Engineer: The target is a polymerase beta nucleotidyltransferase domain-containing protein. Its site combines loops with neighbouring strands and helices, and the binder is an antibody Fv.

Target: MSLPDKNRFGLTARDMQTLREIFDQYPEVKTVVVFGSRAKGTFAAGSDIDLAIMDRLKSEDVIRRIKSALDDSTLPYFVDLVGYHFLQDAAFKEHIDRVGVDLFCRGN

Starting design: VH: QVQLVQSGAEVKKPGASVKVSCKAFGYTFTVYLIHWVRQAPGQGLEWVGWISRFTGKTNYAQKFQGRVTMTRDTSISTAYMELSRLRSDDTAVYYCAREDLLNLSDFIWGQGTMVTVSS VL: DIQMTQSPSSVSASVGDRVTIACRASESVGIFLNWYQQRPGKAPQLLIYAISNLQSGVPSRFSGSGSGTDFTLTINSLQPEDFATYYCQQGGLLLLTFGGGTKLEIK

Computed backbone of the complex, before any changes:
Amino acid sequence: MSLPDKNRFGLTARDMQTLREIFDQYPEVKTVVVFGSRAKGTFAAGSDIDLAIMDRLKSEDVIRRIKSALDDSTLPYFVDLVGYHFLQDAAFKEHIDRVGVDLFCRGN
Amino acid sequence: QVQLVQSGAEVKKPGASVKVSCKAFGYTFTVYLIHWVRQAPGQGLEWVGWISRFTGKTNYAQKFQGRVTMTRDTSISTAYMELSRLRSDDTAVYYCAREDLLNLSDFIWGQGTMVTVSS
Amino acid sequence: DIQMTQSPSSVSASVGDRVTIACRASESVGIFLNWYQQRPGKAPQLLIYAISNLQSGVPSRFSGSGSGTDFTLTINSLQPEDFATYYCQQGGLLLLTFGGGTKLEIK
């Protein structure tokens, strides 16, 4: 695997396809951002993928189902998936607001 | 292939505002940012900020915070940068550039827009 | 904020020469280090991305190297079309910072 095969988050086209296919199964999910080390560009080769669903969801059940699908997938990384509007820590929400980078957007 | 075409040159007086447009041509379906970068005559490149195509989220360089506004109209694939309270040292060529967040080799520049601020 | 220091600010060289341009970051930038070429009166163009990867259509006489905070652009066997200004750029945290540029002039 060479560096030209990876995007700015250190993910291959195959990794991105896996993420897209999983998120596409949940129409209520329209915007997912990456935060943490992969958003900052400070990640190591095996770093976790820190993701936040930015949509207002009815419950955390959708998040749990997506996390399970990601865990069962061929992705070679642990995905830390959170729902932005379920977070109670204002500092954490502000961190996501400041460093969050669009990873998946269900477009027009 | 994608091309970025910018609006024409502007001459403004100090205290005025200028709005530069950047229209994308070609197929664009990926997650991307539109950056604005300026270059004063004989000087280097200076980043102004970016706008996200899909969310409209913006991030401005500290130097321009409070004077710059970036917007976009996705229906016509056009991004805008407006700079207010112009000063003579805002005289520069203003470039837009598209960064494909999913493809590191995809970073495309517009032709530039000369903005001249003089009394 | 990450500071980018580029040296030399200008270099005078002849066709066929080998030229090395240095770029130093105030802190590690990971893989987010690009090089741009700008010809007089033209927009910059991406030359090298992610430290060492040549953009499509860039001749193999260009190469990029480095890691951490220290990066180098090398041009082997200069050609007339290579006389331009070169910029390094870091893009960590999606905050773009450009080096001051290196003007490569014909001797």

Analyst: Numbering runs sequentially along each chain. All structures and binding outcomes here come from computation, with nothing measured.

Engineer: The first trial is light-chain L93E, in CDR-L3. Leu93 rests against target Lys40, and their backbones share a hydrogen bond. What happens?

Analyst: Predicted binding is stronger, and this becomes the incumbent, the design that later mutations build on. Glu93 keeps both contacts, and its negative charge may suit the lysine, although no salt bridge appears. Heavy-chain Phe54 and Thr55 gain backbone hydrogen bonds to target Asp102, while heavy-chain Lys57 loses its bond to target Gly100.

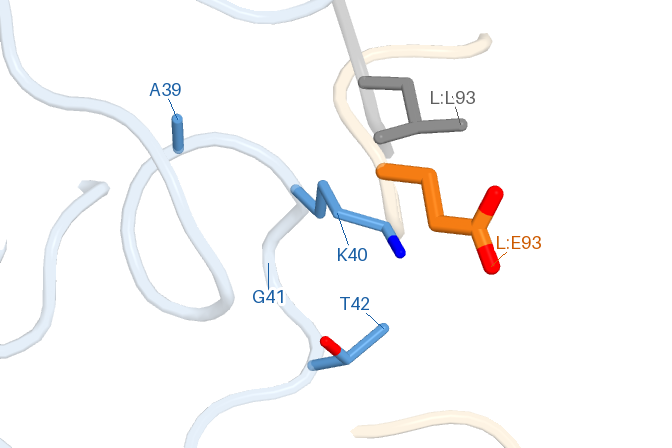
Light-chain L93E beside target Lys40 and Gly41, with the old side chain gray, the new one orange and target residues blue. Dashes in these pictures mark polar contacts in a single prediction; the text follows the consensus of the predictions, so the two can differ.

Engineer: What about heavy-chain S52N? In the incumbent, this CDR-H2 serine only grazes target Asp102.

Analyst: It ranks far worse. The complex cannot be placed reliably, so the new contacts are unknown. Perhaps there is room here only for a small side chain.

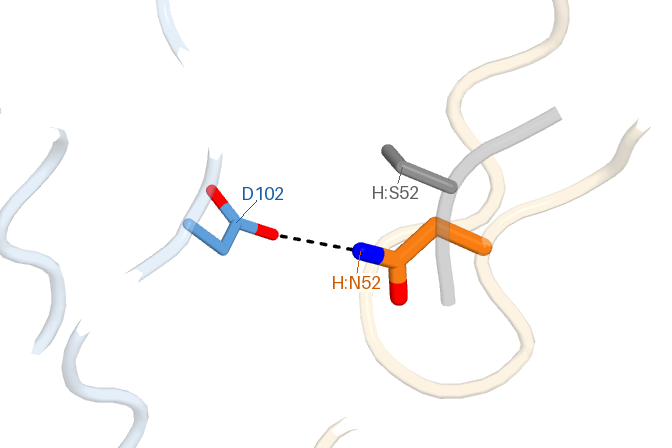
Heavy-chain S52N with target Asp102.

Engineer: Take heavy-chain F54L with L102F. Phe54, in CDR-H2, lies against target Asp102 and Cys105, while Leu102, in CDR-H3, meets target Phe9 and Met16.

Analyst: Computed binding goes down sharply. Leu54 shifts to target Asn108, Phe102 adds target Asn7 and Leu103, and the backbone bonds from heavy-chain positions 54 and 55 to target Asp102 disappear. The extra packing apparently cannot make up for that, though either mutation could be responsible.

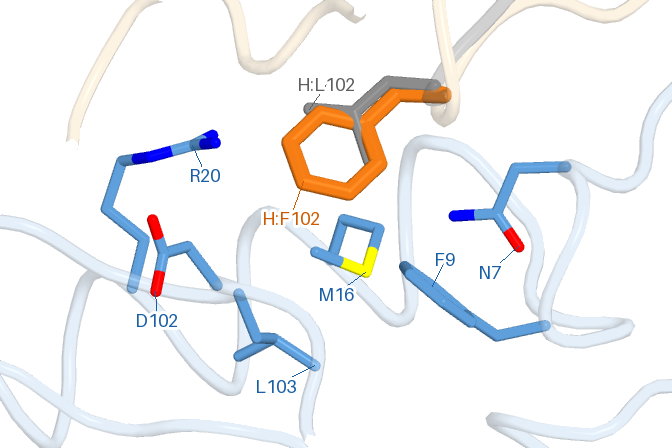
Heavy-chain L102F among target Asn7, Phe9, Met16 and Leu103.

Engineer: Suppose heavy-chain F54L comes with light-chain N53V, in CDR-L2, where Asn53 touches target Pro4.

Analyst: That pair is expected to hurt. Val53 still meets Pro4, but Leu54 retains only target Cys105, and heavy-chain Lys57 leaves target Gly100. Losing the hold on target Asp102 is a plausible cause, but neither mutation is isolated.

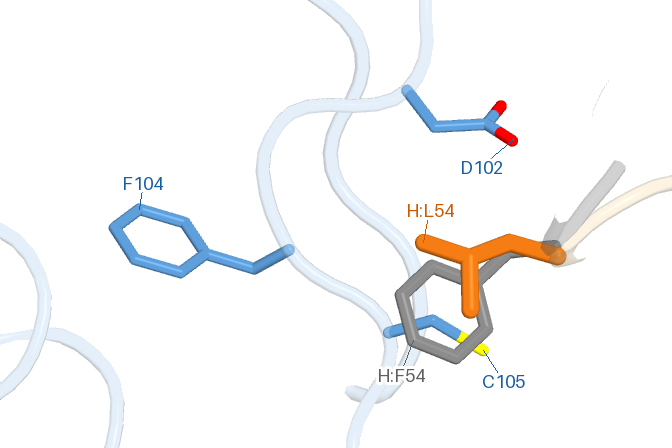
Heavy-chain F54L near target Asp102, Phe104 and Cys105.

Engineer: And heavy-chain L102V alone, at the leucine touching target Phe9 and Met16?

Analyst: The modelled interface deteriorates greatly. Valine merely brushes target Asn7 and Met16, and contacts with target Pro4, Lys40 and Gly100 are lost elsewhere. One carbon shorter than leucine, it probably cannot reach far enough into this hydrophobic patch.

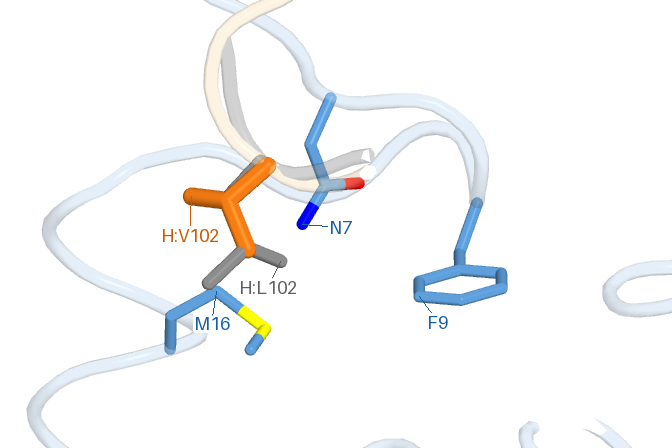
Heavy-chain L102V facing target Asn7, Phe9 and Met16.

Engineer: How about heavy-chain S52K with light-chain N53Y? The old residues sit by target Asp102 and Pro4, respectively.

Analyst: Predicted binding is much weaker, and no dependable arrangement emerges. Lysine might seem a natural partner for aspartate, but crowding at position 52 would fit both this result and S52N. The tyrosine's share is unknown.

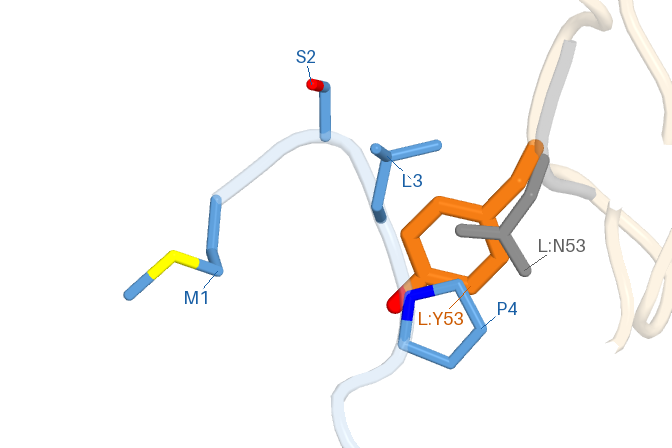
Light-chain N53Y, overlaid on the incumbent's pose, near target Met1, Leu3 and Pro4.

Engineer: Consider heavy-chain K57Q and L102I. Lys57 hydrogen-bonds to the backbones of target Asp97 and Arg98 and touches Val99 and Gly100. Leu102 has its contacts with target Phe9 and Met16.

Analyst: Together they rank far worse, with a structure too uncertain to read. Glutamine gives up charge and reach, while isoleucine branches closer to the backbone than leucine. Either could spoil the fit.

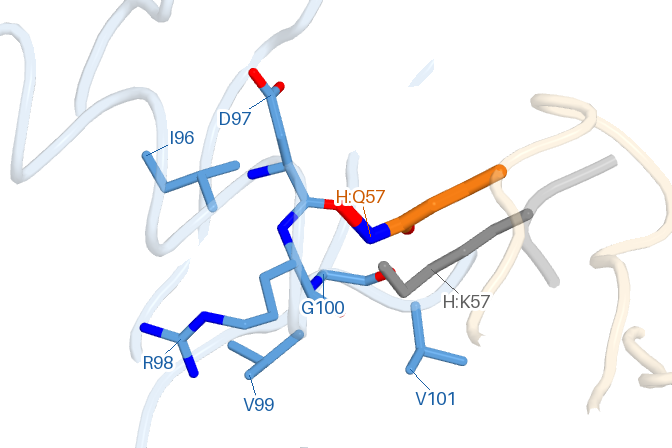
Heavy-chain K57Q alongside target Asp97, Arg98, Val99 and Gly100.

Engineer: Next is heavy-chain E99A with light-chain F32D. Glu99, in CDR-H3, forms a salt bridge with target Arg8. Phe32, in CDR-L1, leans on that arginine and target Phe43.

Analyst: Computed binding drops steeply, leaving no trustworthy pose. Alanine cannot form the salt bridge and aspartate has no ring, so the likely problem is removing two of the arginine's partners at once. Their separate costs are unclear.

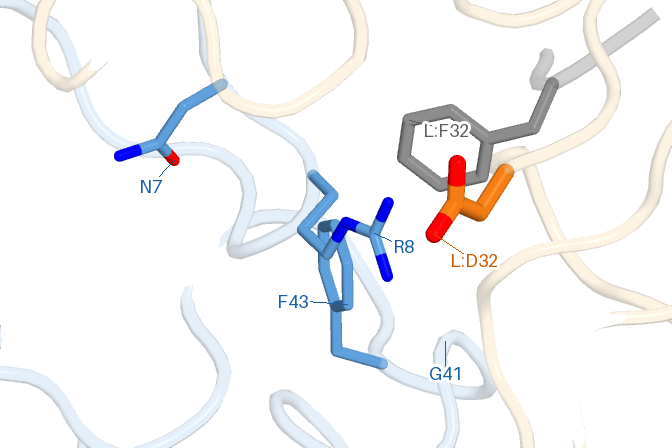
Light-chain F32D with target Arg8, Gly41 and Phe43.

Engineer: What does light-chain N53F do alone, at the contact with target Pro4?

Analyst: The ranking is essentially unchanged, so the incumbent stays. The ring keeps Pro4 and also reaches target Met1 and Leu3. Chain ends are often mobile, which may make packing there worth little.

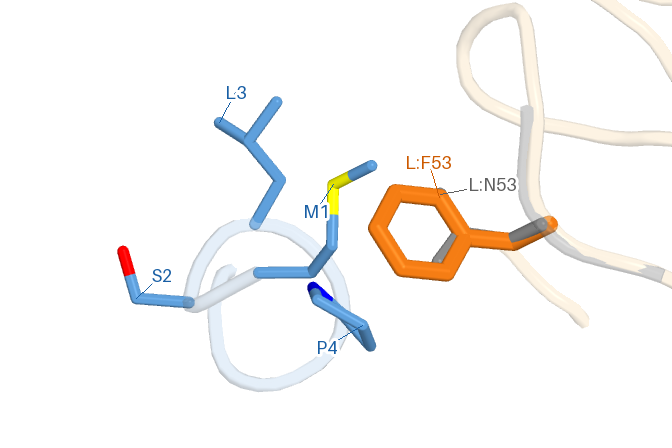
Light-chain N53F beside target Met1, Leu3 and Pro4.

Engineer: Now light-chain G91A and E93D, both in CDR-L3. The Gly91 backbone bonds to target Arg8, and Glu93 holds target Lys40 through packing and a backbone bond.

Analyst: Predicted binding is weaker. Ala91 preserves its bond, but Asp93 hardly reaches Lys40. This suggests that negative charge alone is insufficient at position 93, although the alanine may also contribute.

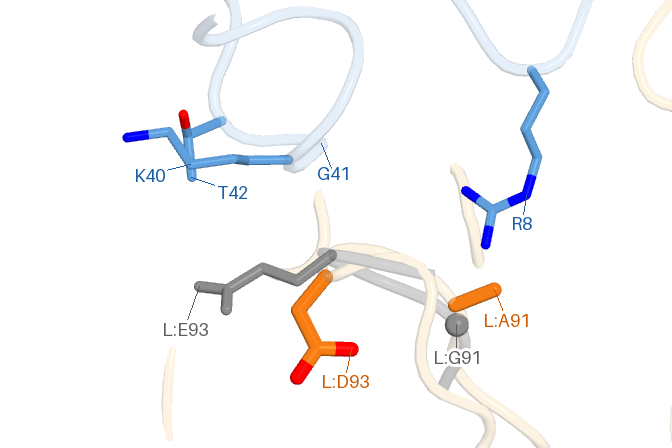
Light-chain E93D and G91A near target Arg8 and Lys40.

Engineer: How do heavy-chain F54I and L102Y fare? Phe54 engages target Asp102 and Cys105, and Leu102 rests on target Phe9 and Met16.

Analyst: They are expected to hurt considerably. Ile54 touches target Cys105 and Asn108, but both it and heavy-chain Thr55 lack the backbone bonds to Asp102. Tyr102 keeps target Met16 and bonds to the backbone of target Leu103, yet leaves Phe9. That new bond probably cannot repay the losses at both patches, though the blame cannot be divided.

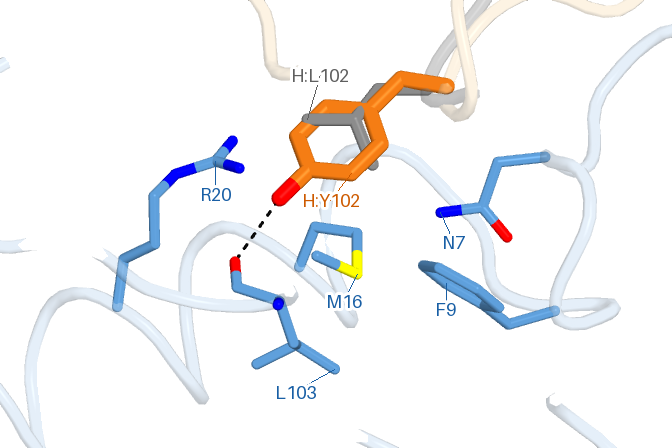
Heavy-chain L102Y with target Phe9, Met16 and Leu103.

Engineer: What of light-chain G91S with G92I? Gly91 has its backbone bond to target Arg8, and Gly92 makes only glancing contact with target Arg8 and Lys40.

Analyst: The modelled interface improves greatly, and both mutations join L93E in the incumbent. Ser91 keeps the backbone bond and adds a side-chain hydrogen bond to Arg8, while Ile92 settles against target Gly41. Heavy-chain Val31 gains target Leu103, and light-chain Phe32 loses target Phe43. Replacing glycines may also stiffen the loop, but the credit belongs to the pair.

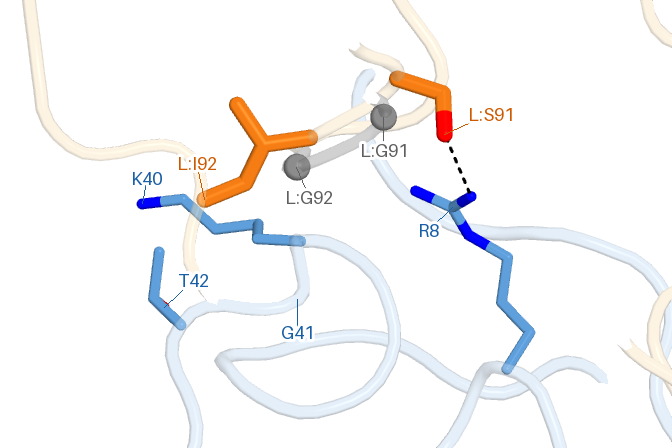
Light-chain G91S and G92I beside target Arg8, Lys40 and Gly41.

Engineer: Take heavy-chain F54N with L104I. Phe54 still meets target Asp102 and Cys105, and Leu104, in CDR-H3, lies against target Asn7 and Arg8.

Analyst: Computed binding holds about level, and the incumbent remains. Asn54 keeps Cys105 and bonds to Asp102 through its side chain, perhaps offsetting the lost bonds from its own backbone and heavy-chain Thr55. Ile104 preserves the leucine's contacts.

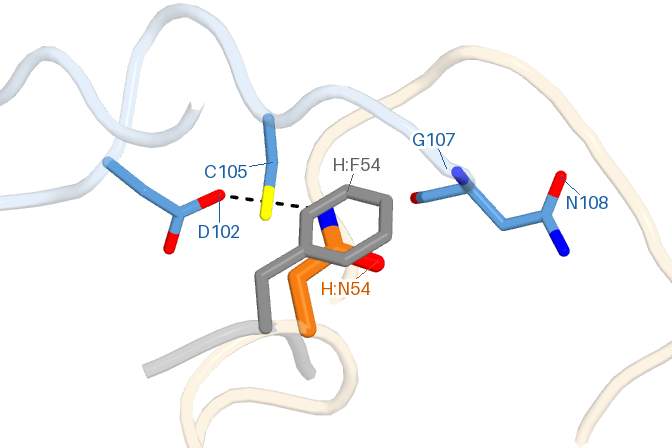
Heavy-chain F54N near target Asp102 and Cys105.

Engineer: And light-chain F32E with I92M? Phe32 now touches target Arg8 and Gly41, and Ile92 also rests on Gly41.

Analyst: That design ranks far worse. Glu32 forms a salt bridge with Arg8 and Met92 moves to target Thr42, while heavy-chain Phe54 and Thr55 lose their backbone bonds to target Asp102. As with F32D, charge may be a poor substitute for the ring, but both trials include a second mutation.

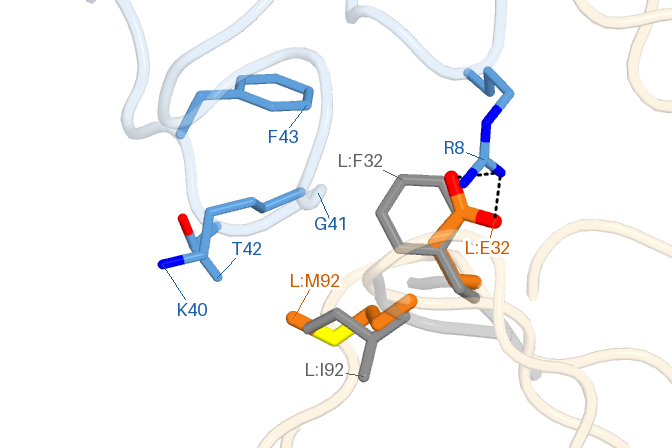
Light-chain F32E and I92M among target Arg8, Gly41 and Thr42.

Engineer: What about heavy-chain L102F alone? Leu102 now contacts target Asn7, Phe9 and Met16.

Analyst: Predicted binding is weaker. Phe102 keeps all three and adds target Leu103, which heavy-chain Val31 loses. The contacts do not clearly explain the decline, though the ring may be too bulky.

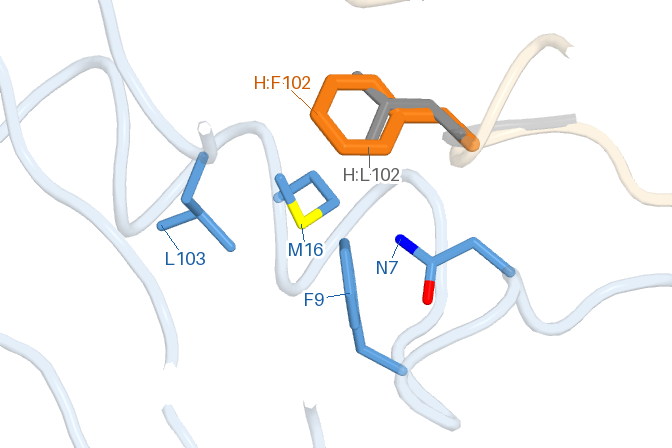
Heavy-chain L102F facing target Asn7, Phe9, Met16 and Leu103.

Engineer: Which design is best overall?

Analyst: The one carrying light-chain G91S, G92I and L93E. It ranks far better than the start, with a confidently predicted interface.

Final design: VH: QVQLVQSGAEVKKPGASVKVSCKAFGYTFTVYLIHWVRQAPGQGLEWVGWISRFTGKTNYAQKFQGRVTMTRDTSISTAYMELSRLRSDDTAVYYCAREDLLNLSDFIWGQGTMVTVSS VL: DIQMTQSPSSVSASVGDRVTIACRASESVGIFLNWYQQRPGKAPQLLIYAISNLQSGVPSRFSGSGSGTDFTLTINSLQPEDFATYYCQQSIELLLTFGGGTKLEIK

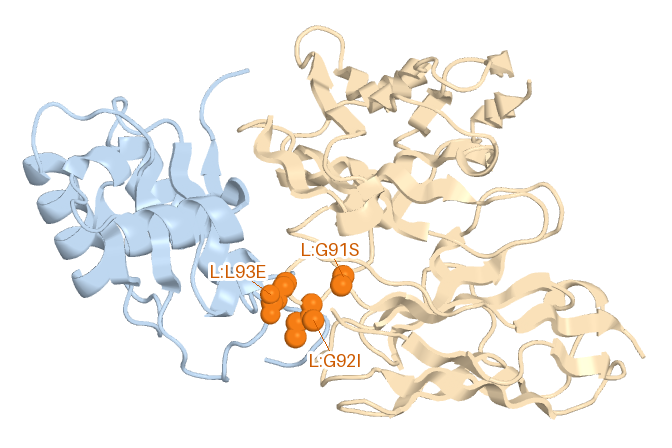
The whole complex, with the target pale blue, the binder pale orange and the side chains that differ from the start as orange spheres.

Engineer: So what does this target want from a binder?

Analyst: The predictions favor surrounding target Arg8 with an acid at heavy-chain 99, an aromatic ring at light-chain 32 and a small hydrogen-bonding serine at light-chain 91. Beside them, light-chain Ile92 and Glu93 suit target Gly41 and Lys40. On the heavy chain, they favor leucine at 102 against target Phe9 and Met16, lysine at 57 for the target backbone, and hydrogen bonds from CDR-H2 to target Asp102, with phenylalanine or possibly asparagine at 54.

They argue against enlarging heavy-chain Ser52 or making heavy-chain Leu102 smaller or aromatic. Less certainly, since those mutations come in pairs, they disfavor leucine or isoleucine at heavy-chain 54, acids at light-chain 32 and aspartate at light-chain 93.